# Side-chain swaps in an antibody Fv against a Mesorhizobium CHAT domain-containing protein

Target, a CHAT domain-containing protein from Mesorhizobium (possibly one domain of it): MKTVHIIDCHYAKDYYHDKHEGPILQQLLKAFNIHSDYRITLDRKHFREAVVQANKAKCDVLHIAGHGNGDGIASSSGRGSLLWADFVEMFQGSDPAPKILVMSTCCGASSGLGRAFSRSTNRPKLIIGSSDARYFDDYVAAWALLYRRLNCKDIDIEAMQQVLAKICAVVHKSFRYLGWDDERERYVRYPSKRTRFDVVERE

Starting Fv, with the heavy and light chains each numbered sequentially: VH: QVQLQQSGAELARPGASVKLSCKASGYIFTISSYQWLKQRPGQGLEWIGAIFPILDFTKFTQKFKDKATLTADKSSTTAYMQLSSLASEDSAVYYCARELPKNGFAMYWGQGTTLTVSS VL: QAVVTQESALTTSPGETVTLTCRSSTGAVTKGNYANWVQEKPDHLFTGLIGGTSSRTPGVPARFSGSLIGDKAALIITGAQTEDEAIYFCALWYNAQYVFGGGTKLTVL

A model of the two together, with the target as the first chain:
Amino acid sequence: MKTVHIIDCHYAKDYYHDKHEGPILQQLLKAFNIHSDYRITLDRKHFREAVVQANKAKCDVLHIAGHGNGDGIASSSGRGSLLWADFVEMFQGSDPAPKILVMSTCCGASSGLGRAFSRSTNRPKLIIGSSDARYFDDYVAAWALLYRRLNCKDIDIEAMQQVLAKICAVVHKSFRYLGWDDERERYVRYPSKRTRFDVVERE
Amino acid sequence: QVQLQQSGAELARPGASVKLSCKASGYIFTISSYQWLKQRPGQGLEWIGAIFPILDFTKFTQKFKDKATLTADKSSTTAYMQLSSLASEDSAVYYCARELPKNGFAMYWGQGTTLTVSS
Amino acid sequence: QAVVTQESALTTSPGETVTLTCRSSTGAVTKGNYANWVQEKPDHLFTGLIGGTSSRTPGVPARFSGSLIGDKAALIITGAQTEDEAIYFCALWYNAQYVFGGGTKLTVL
């Protein structure tokens, strides 16, 4: 069974104003017959603990829901940011990083995060998110499309590219994945300017 | 406190339809799912289906796919079940249960609605 | 289709620990089945006790706990009390549906 660990670090005001990505995602995942674990984190210490537990559980997907920018993840308190280097450092240890990291944060699939993980031997194979700031509703729609089709057992690059093309066409063009390339020893962003998706009707 | 208030008892003729309601309060409506259950006298619980209001996504057992229709109204925070083509075997107590998606999906129950289908 | 099986009846005494089990016809019960335990008291009063295998619903006494034991989900009542006399239903989430067991009548003498 697919397992998704959700770490929710949204501001308290988002919960007050019905911007509850984590709970909504759990509801969708359950409807899709996908098992999930959900944790709210209020500070950097608890966030680190949640990352460590997700690695220890060997989940298929780690899903980070919260605010962010090109440099990192915003704290739940609204004070400061967890910079990408500090975030990546939380994956250090004996447990492997999840194969797939979903960044439901503004600029979560930025080159900054890819560069930070490139300096580590413990890294996800795929990082999925947006390259810019997106509205809450855009993230919810994107993840419904993603998880409806996601196959974590055998990561099929062609199938993942097709799913991403649908997200880009239906939700917003800024959605990306960063895929680790062993030969180049870096993440390669998809889609790129030189790569085109053909959106075709499925057979 | 999570509270569910179900509509009152119903008396219906065979072949008619009835719409049962389940009003939720105390928590945000869209982060829950709403399960519907049937209990006939002297028998256990039978799961009918669920609605996930965020996307109006529904699931049913095979037995109830053509019998029941589930809807939700976000503005009134009310879940509905319509039963069609009523027959005597539809006489039962019907429960809604609200499932919150935290710490293993806690389930909170309504008081039940008794439906009697009389010939 | 999955069939969920529970003991039809169990008898215990005040202060004893009793374990109710919940078995699936499709195989071992896992955390992905989100085992739910529900108590029915007279006049059709239903109270959710445990969700997601082991998570106690707020307000439920600490003597109630849930776990996986072997291939089954289990409800454990540590130090049973006379007011725990009730019917206990298990529900398992399977193929995007809940499947309810037949219920266990617990008698506390």
């Amino acid at each position: 069974m697919k397992t998704v660990h959700i770490i929710d670090c949204h501001y308290a005001k988002d919960y007050y104003h019905d911007k509850h990505e984590g709970p909504i995602l759990q509801q969708l995942l359950k409807a899709f017959n996908i098992h999930s674990d959900y944790r709210i984190t209020l500070d950097r210490k608890h966030f680190r603990e949640a990352v460590v537990q997700a690695n220890k559980a060997k989940c298929d997907v780690l899903h980070i829901a919260g605010h962010g920018n090109g440099d990192g993840i915003a704290s739940s308190s609204g004070r400061g940011s967890l910079l990408w280097a500090d975030f990546v450092e939380m994956f250090q240890g004996s447990d492997p990083a999840p194969k797939i990291l979903v960044m439901s944060t503004c600029c979560g699939a930025s080159s900054g995060l890819g560069r930070a993980f490139s300096r580590s031997t413990n890294r996800p194979k795929l990082i999925i998110g947006s390259s810019d700031a997106r509205y809450f509703d855009d993230y919810v729609a994107a993840w419904a499309l993603l998880y409806r089709r996601l196959n974590c057992k055998d990561i099929d690059i062609e199938a993942m590219q097709q799913v991403l093309a649908k997200i880009c066409a239906v939700v917003h063009k800024s959605f990306r994945y960063l895929g680790w390339d062993d030969e180049r020893e870096r993440y390669v962003r998809y889609p790129s300017k030189r790569t085109r998706f053909d959106v075709v009707e499925r057979e | 406190q999570v509270q569910l208030q179900q509509s009152g008892a119903e008396l219906a003729r065979p072949g008619a339809s009835v719409k049962l309601s389940c009003k939720a309060s105390g928590y945000i409506f869209t982060i829950s799912s709403y399960q519907w259950l049937k209990q006939r006298p002297g028998q256990g619980l039978e799961w009918i289906g669920a609605i996930f209001p965020i996307l109006d996504f529904t699931k049913f057992t095979q037995k109830f796919k053509d019998k029941a229709t589930l809807t939700a109204d976000k503005s009134s925070t009310t879940a509905y079940m319509q039963l069609s083509s009523l027959a005597s075997e539809d006489s039962a107590v019907y429960y809604c249960a609200r499932e919150l998606p935290k710490n293993g999906f806690a389930m909170y129950w309504g008081q039940g609605t008794t439906l009697t289908v009389s010939s | 289709q999955a069939v969920v099986t529970q003991e039809s009846a169990l008898t215990t005494s005040p202060g004893e620990t009793v374990t109710l089990t919940c078995r699936s016809s499709t195989g071992a019960v896992t955390k992905g089945n989100y085992a739910n335990w529900v108590q029915e008291k007279p006049d059709h009063l239903f109270t959710g006790l445990i969700g997601g295998t082991s998570s106690r619903t707020p307000g439920v006494p600490a003597r109630f706990s849930g776990s996986l034991i072997g291939d089954k989900a289990a409800l454990i009542i540590t130090g049973a009390q006379t007011e725990d006399e009730a019917i206990y239903f298990c529900a398992l989430w399977y193929n995007a549906q809940y499947v309810f067991g037949g219920g266990t009548k617990l008698t506390v003498l």

All structures and effects on binding described here are a prediction model's estimates, not experimental measurements.

1. Heavy T30→A + light Y98→D. Predicted binding is sharply reduced relative to the starting design, which remains the current lead. Light Y98, in CDR-L3, hydrogen-bonds to target K30 and packs against it, whereas heavy T30, in CDR-H1, has no stable contact with the target. The candidate cannot be placed on the target with confidence, so its new contacts are unknown. An aspartate might seem a natural partner for a lysine, but it is much shorter than tyrosine and adds negative charge where heavy E99 already pairs with target K30. That may be the difficulty, although a structural role for heavy T30 cannot be excluded.

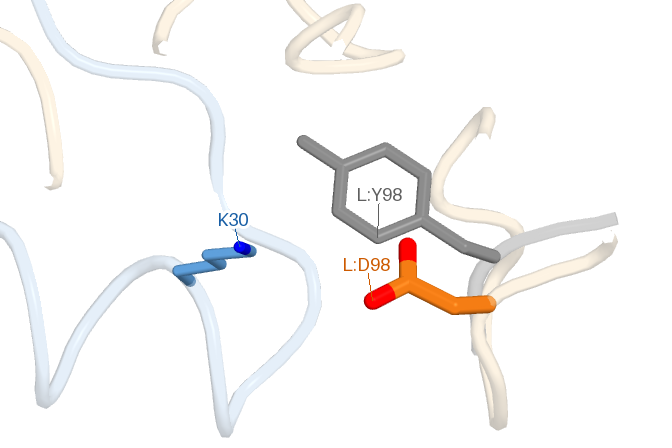
Light Y98→D beside target K30, with the old side chain in gray, the new one in orange and the target in blue. These views use one predicted model apiece and draw its polar contacts as dashes; the text goes by what most predictions agree on, which may be fewer bonds.

2. Light K31→R + light Y98→N. Predicted binding is essentially unchanged, and neither swap is kept. In CDR-L1, light K31 only grazes target H35, while the arginine packs against it, hydrogen-bonds to it and forms a salt bridge with target D37. Light N98 gives up the tyrosine's hold on target K30. Heavy I28 and I31 also lose target H20, and heavy F52 loses target Q27. Gains and losses may cancel, but the pair does not show what either swap is worth alone.

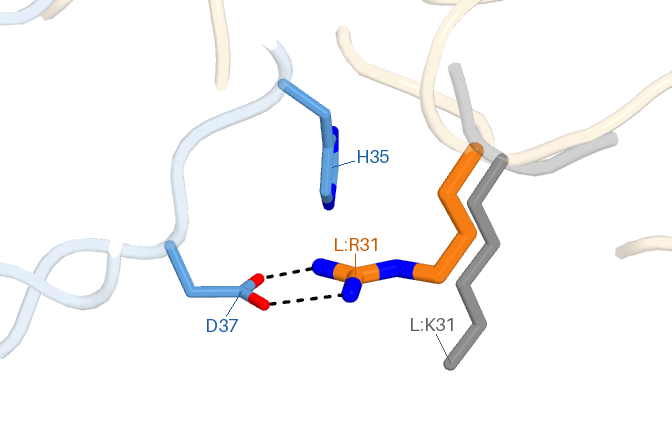
Light K31→R with target H35 and D37.

3. Heavy K102→L + light K31→R. Computed binding goes up, and this candidate becomes the current lead with both swaps. Heavy K102, in CDR-H3, merely brushes target Q26. The leucine instead packs on target P23, a helix residue whose nonpolar ring should suit a hydrocarbon side chain better than a charged one. Light R31 again forms a salt bridge with target D37, this time with light Y98 in place, and heavy I54 picks up target L28. Both swaps make chemical sense, and the credit cannot be divided here.

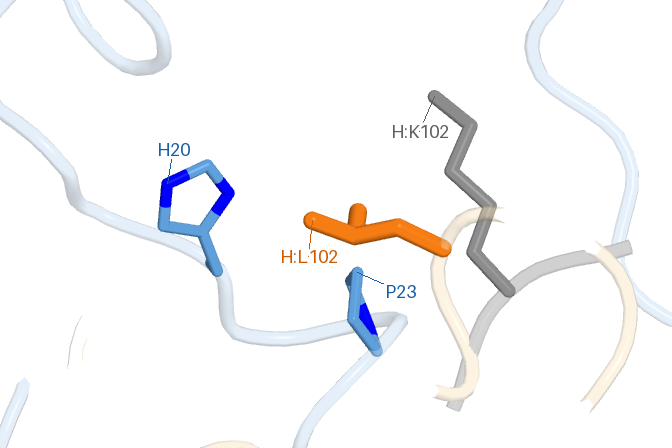
Heavy K102→L with target H20 and P23, the old binder overlaid on the new pose.

4. Heavy P53→L. The candidate ranks far lower than the current lead and is dropped. Neither proline nor leucine at this CDR-H2 position makes a lasting contact with the target, but the surrounding interface rearranges. Heavy K59 gains target A31 and heavy L102 gains target Y15, while heavy I28 loses target D18, heavy P101 loses target Q26, and heavy E99 loses a backbone hydrogen bond to target Q27. These exchanges do not clearly account for so large a fall. Proline restricts the backbone, so it may hold the loop in a shape that presents its hydrophobic neighbors to the target.

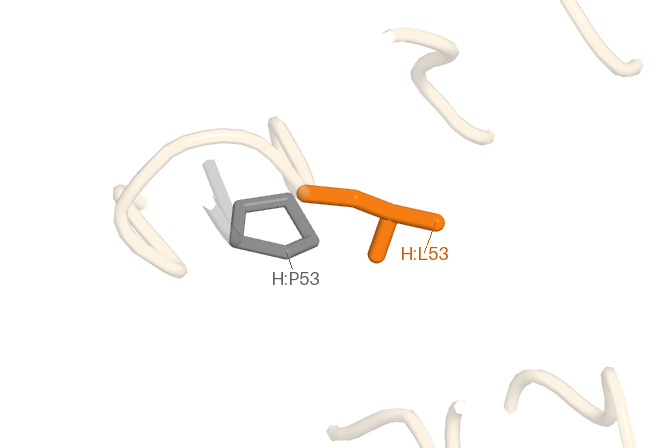
Heavy P53→L, with no target residue near enough to be drawn.

5. Heavy F105→I. This swap is predicted to diminish binding severely, and the current lead stands. Heavy F105, in CDR-H3, lies against target Q26, Q27 and K30, along one side of the helix. With isoleucine, the model finds no reliable binding arrangement. A flat ring can cover the aliphatic portions of these long polar side chains, which a smaller, β-branched residue probably cannot. Hydrophobicity alone appears insufficient at this position.

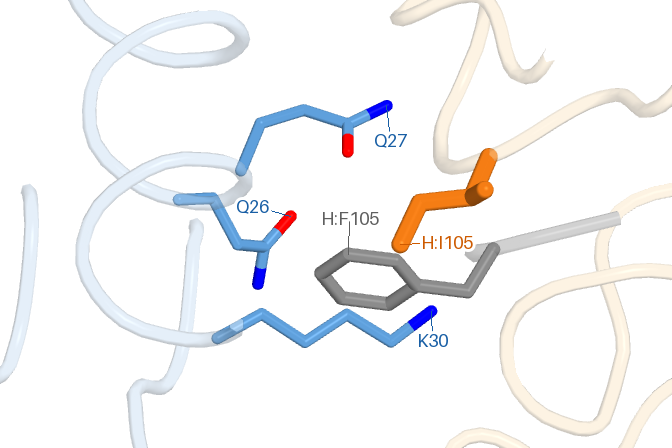
Heavy F105→I with target Q26, Q27 and K30.

6. Heavy F52→L. Predicted binding is improved, and the swap is carried into a new current lead. In CDR-H2, the phenylalanine rests on target A31, whereas the leucine rests on target Q27, a helical turn away. Heavy L102 gains target Y38, and the light chain adds hydrogen bonds from the G32 backbone to target N33 and from Y34 to the backbone of target I34. In exchange, heavy I54 and L55 lose target L28, and heavy I28 loses target D18. The smaller, more flexible side chain may let the Fv settle more favorably against the helix and the segment that follows it.

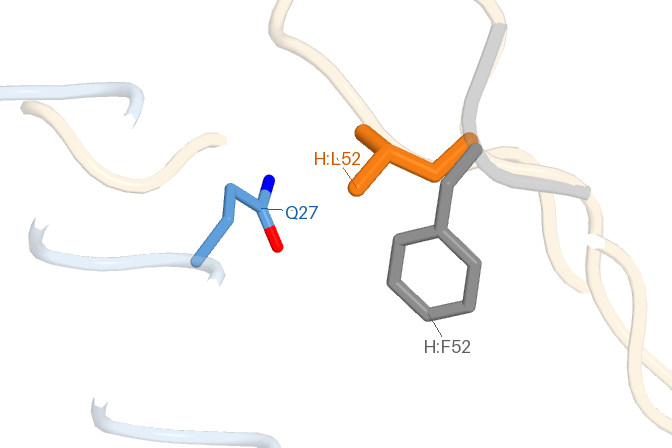
Heavy F52→L with target Q27, the old binder overlaid on the new pose.

7. Heavy E99→D + heavy F105→N. Computed binding goes down steeply, so both swaps are discarded. In the current lead, these CDR-H3 residues converge on target K30: heavy E99 forms a salt bridge with it, and heavy F105 packs against it and against target Q26 and Q27. The candidate yields no trustworthy pose. Aspartate keeps the charge but has less reach, and asparagine replaces a broad ring with a small polar group. Since losing the ring is already very costly in candidate 5, this result says little about heavy D99 itself.

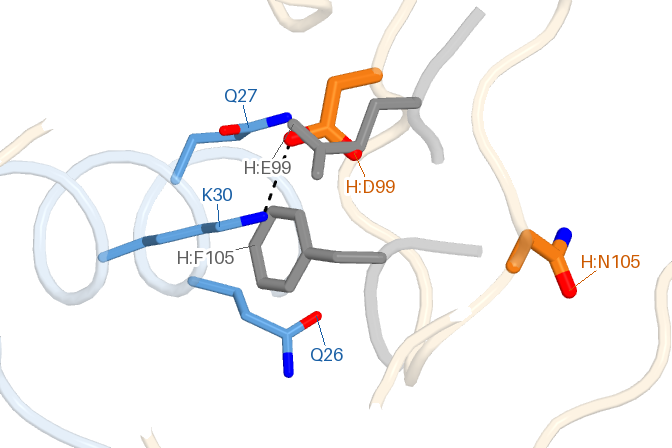
Heavy E99→D + heavy F105→N with target Q26, Q27 and K30.

8. Heavy L102→F + light Y34→N. The pair ranks much lower and is not retained. Heavy L102 packs on target P23 and Y38. Light Y34, in CDR-L1, packs on target K30 and I34 and hydrogen-bonds to the backbone of the latter. The model is unsure where the altered Fv sits, leaving no new contacts to compare. Asparagine may be too short to stand in for the tyrosine, phenylalanine may crowd the space that leucine fills, or both may contribute.

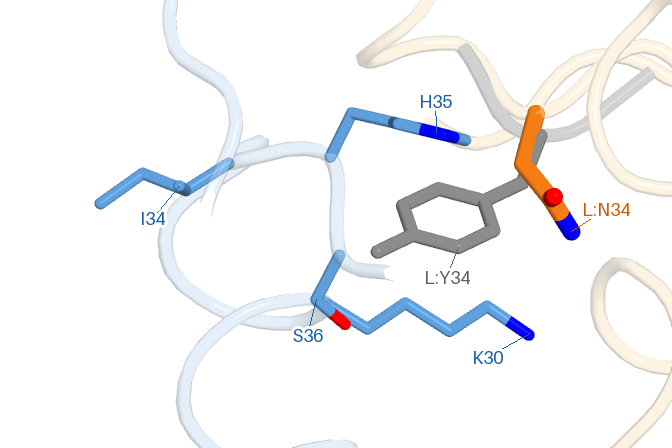
Light Y34→N with target K30, I34, H35 and S36.

9. Light W93→Y. Predicted binding is greatly reduced, and the tryptophan stays. Light W93, in CDR-L3, packs on target K30, hydrogen-bonds to that residue's backbone and makes a backbone hydrogen bond to target N33. Tyrosine preserves the interactions with target K30, but the bond to target N33 disappears and light Y34 no longer packs on target I34. The visible losses are modest for such a large effect. The larger indole may fill this site more completely and support the neighboring light-chain residues.

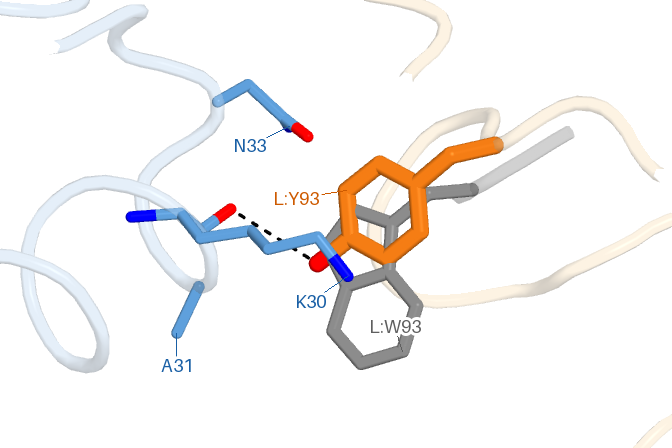
Light W93→Y with target K30, A31 and N33.

10. Light R31→K + light Y94→F. Computed binding goes down, leaving the current lead in place. Light R31 here packs on target H35 and hydrogen-bonds to it, while the lysine has no persistent contact. Light Y94, in CDR-L3, only skims target N33, and the phenylalanine does not engage the target. Light G32 and Y34 also lose their hold on target N33 and I34, although heavy L55 regains target L28 and heavy E99 gains a backbone hydrogen bond to target Q27. The light-chain side of the interface appears to loosen, and either swap could be responsible.

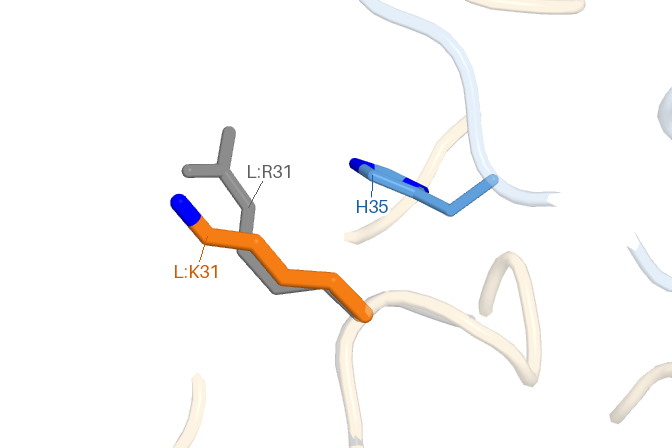
Light R31→K with target H35, the old binder overlaid on the new pose.

11. Light R31→K. On its own, this swap also ranks lower and is rejected. The arginine's packing and hydrogen bond with target H35 give way to a glancing contact. Heavy-chain contacts shuffle, with gains at target D18, L28 and A31 and losses at target P23, Q26 and Y38. Because the charge is the same, arginine's advantage probably lies in its longer reach and its flat guanidinium group, which can both lie against a histidine and donate hydrogen bonds. The result also suggests that light R31 contributes to the gain in candidate 3.

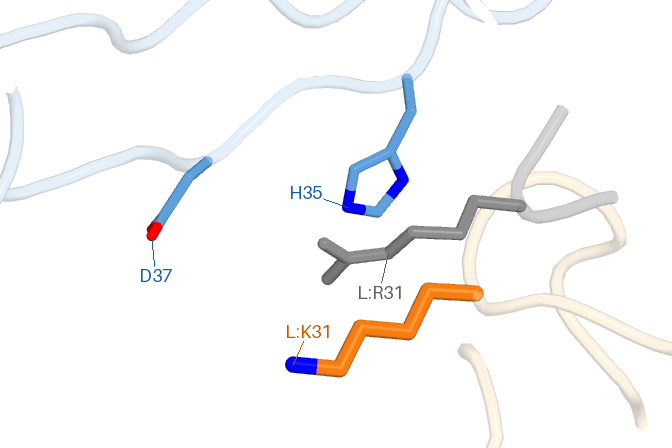
Light R31→K with target H35 and D37.

12. Heavy I54→T. The swap is predicted to diminish binding and is not carried forward. Both residues pack on target I24 from CDR-H2, but threonine offers less nonpolar surface and brings a hydroxyl toward a hydrophobic side chain. Heavy I28, F57 and E99 gain contacts with target D18, A31 and Q27, respectively, while light G32 and Y34 lose theirs with target N33 and I34. A poorer hydrophobic match, together with a small change in how the Fv sits, is a plausible cause.

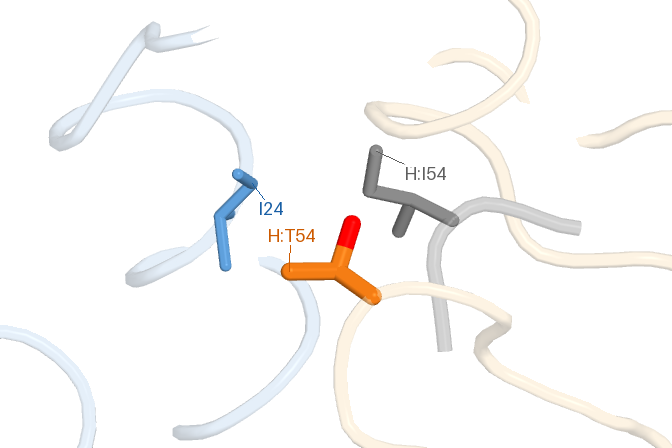
Heavy I54→T with target I24.

13. Light G32→Y. This swap is predicted to boost binding, and the candidate takes over as the current lead. Glycine at this CDR-L1 position offers only a backbone hydrogen bond to target N33. Tyrosine lies along the target strand at H35, S36 and D37 and hydrogen-bonds to D37, so both its ring and its polar character appear useful. The pose shifts as well. Heavy L52 moves from target Q27 to L28, heavy L55 packs on target L28 and F32, and heavy I31 loses target P23 and Q27. The benefit may come from both the strand contact and the better hydrophobic pairing of CDR-H2.

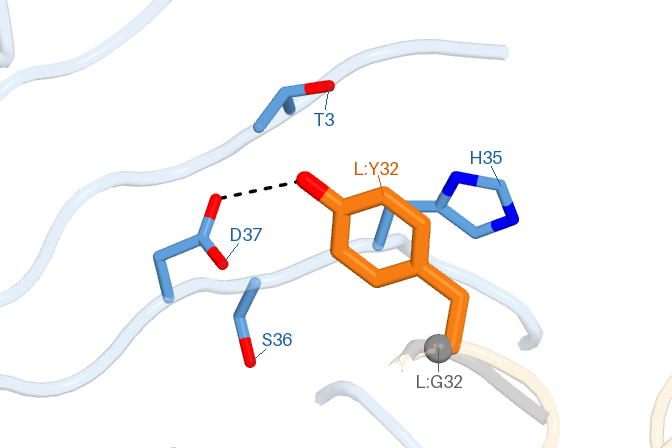
Light G32→Y with target T3, H35, S36 and D37, the old binder overlaid on the new pose.

14. Light R31→E + light Y32→D. Computed binding goes down markedly, and neither swap is adopted. Light E31 loses the arginine's salt bridge with target D37 and finds no steady partner. Light D32 packs on target M1 and H35 and hydrogen-bonds to H35, but lacks the tyrosine's contacts with target S36 and D37. Heavy L52 returns to target Q27, while heavy L55 loses target F32 and A144 and heavy L102 loses target H20. Acidic side chains near target D37 are likely to be repelled, though their separate effects are unresolved.

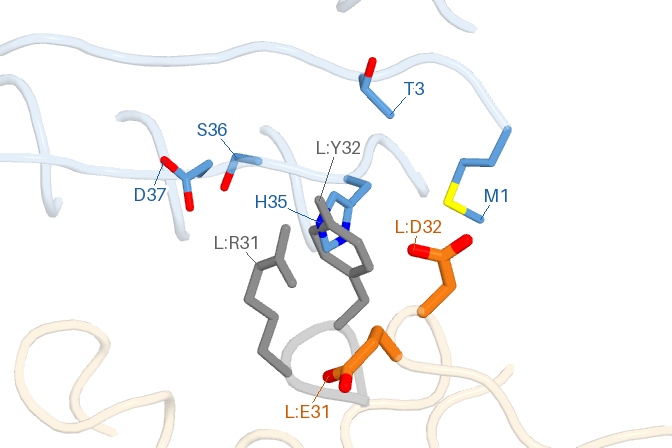
Light R31→E + light Y32→D with target M1, T3, H35, S36 and D37.

The best design overall is candidate 13, which carries heavy F52→L + heavy K102→L + light K31→R + light G32→Y. It ranks far higher than the starting design, and its interface is modelled with confidence.

Final sequence: VH: QVQLQQSGAELARPGASVKLSCKASGYIFTISSYQWLKQRPGQGLEWIGAILPILDFTKFTQKFKDKATLTADKSSTTAYMQLSSLASEDSAVYYCARELPLNGFAMYWGQGTTLTVSS VL: QAVVTQESALTTSPGETVTLTCRSSTGAVTRYNYANWVQEKPDHLFTGLIGGTSSRTPGVPARFSGSLIGDKAALIITGAQTEDEAIYFCALWYNAQYVFGGGTKLTVL

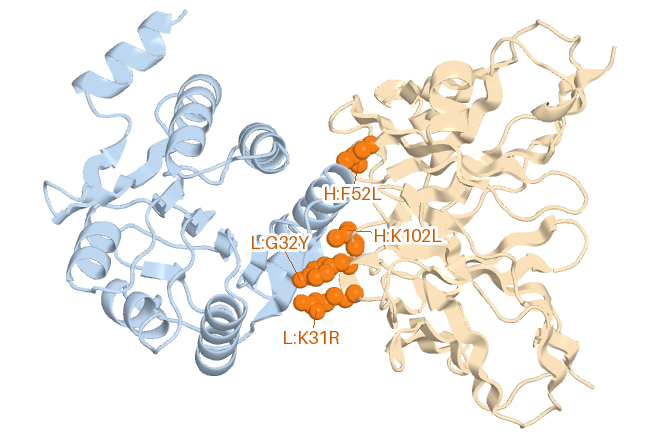
The whole final complex, with the target in pale blue, the binder in pale orange and the side chains that differ from the start as orange spheres.

The predictions favor a binder that surrounds target K30 with an acidic partner, heavy E99, and with aromatic side chains at heavy F105 and light Y34, W93 and Y98. Single swaps argue most clearly for keeping heavy F105 and light W93, whereas the others are tested only in pairs. The nonpolar parts of the same target helix favor hydrophobic partners: heavy P101 and L102 at target P23, heavy I31 at target I24, heavy L52 and L55 at target L28, and heavy F57 at target A31 and F32. Bigger is not always better there, since leucine ranks above phenylalanine at heavy position 52. At the target strand from H35 to D37, the model prefers arginine at light position 31 and tyrosine at light position 32.

The predictions weigh against acidic residues facing target D37, smaller replacements for heavy F105 or light W93, lysine at light position 31 and threonine at heavy position 54. They also favor keeping heavy P53, which appears to matter without touching the target.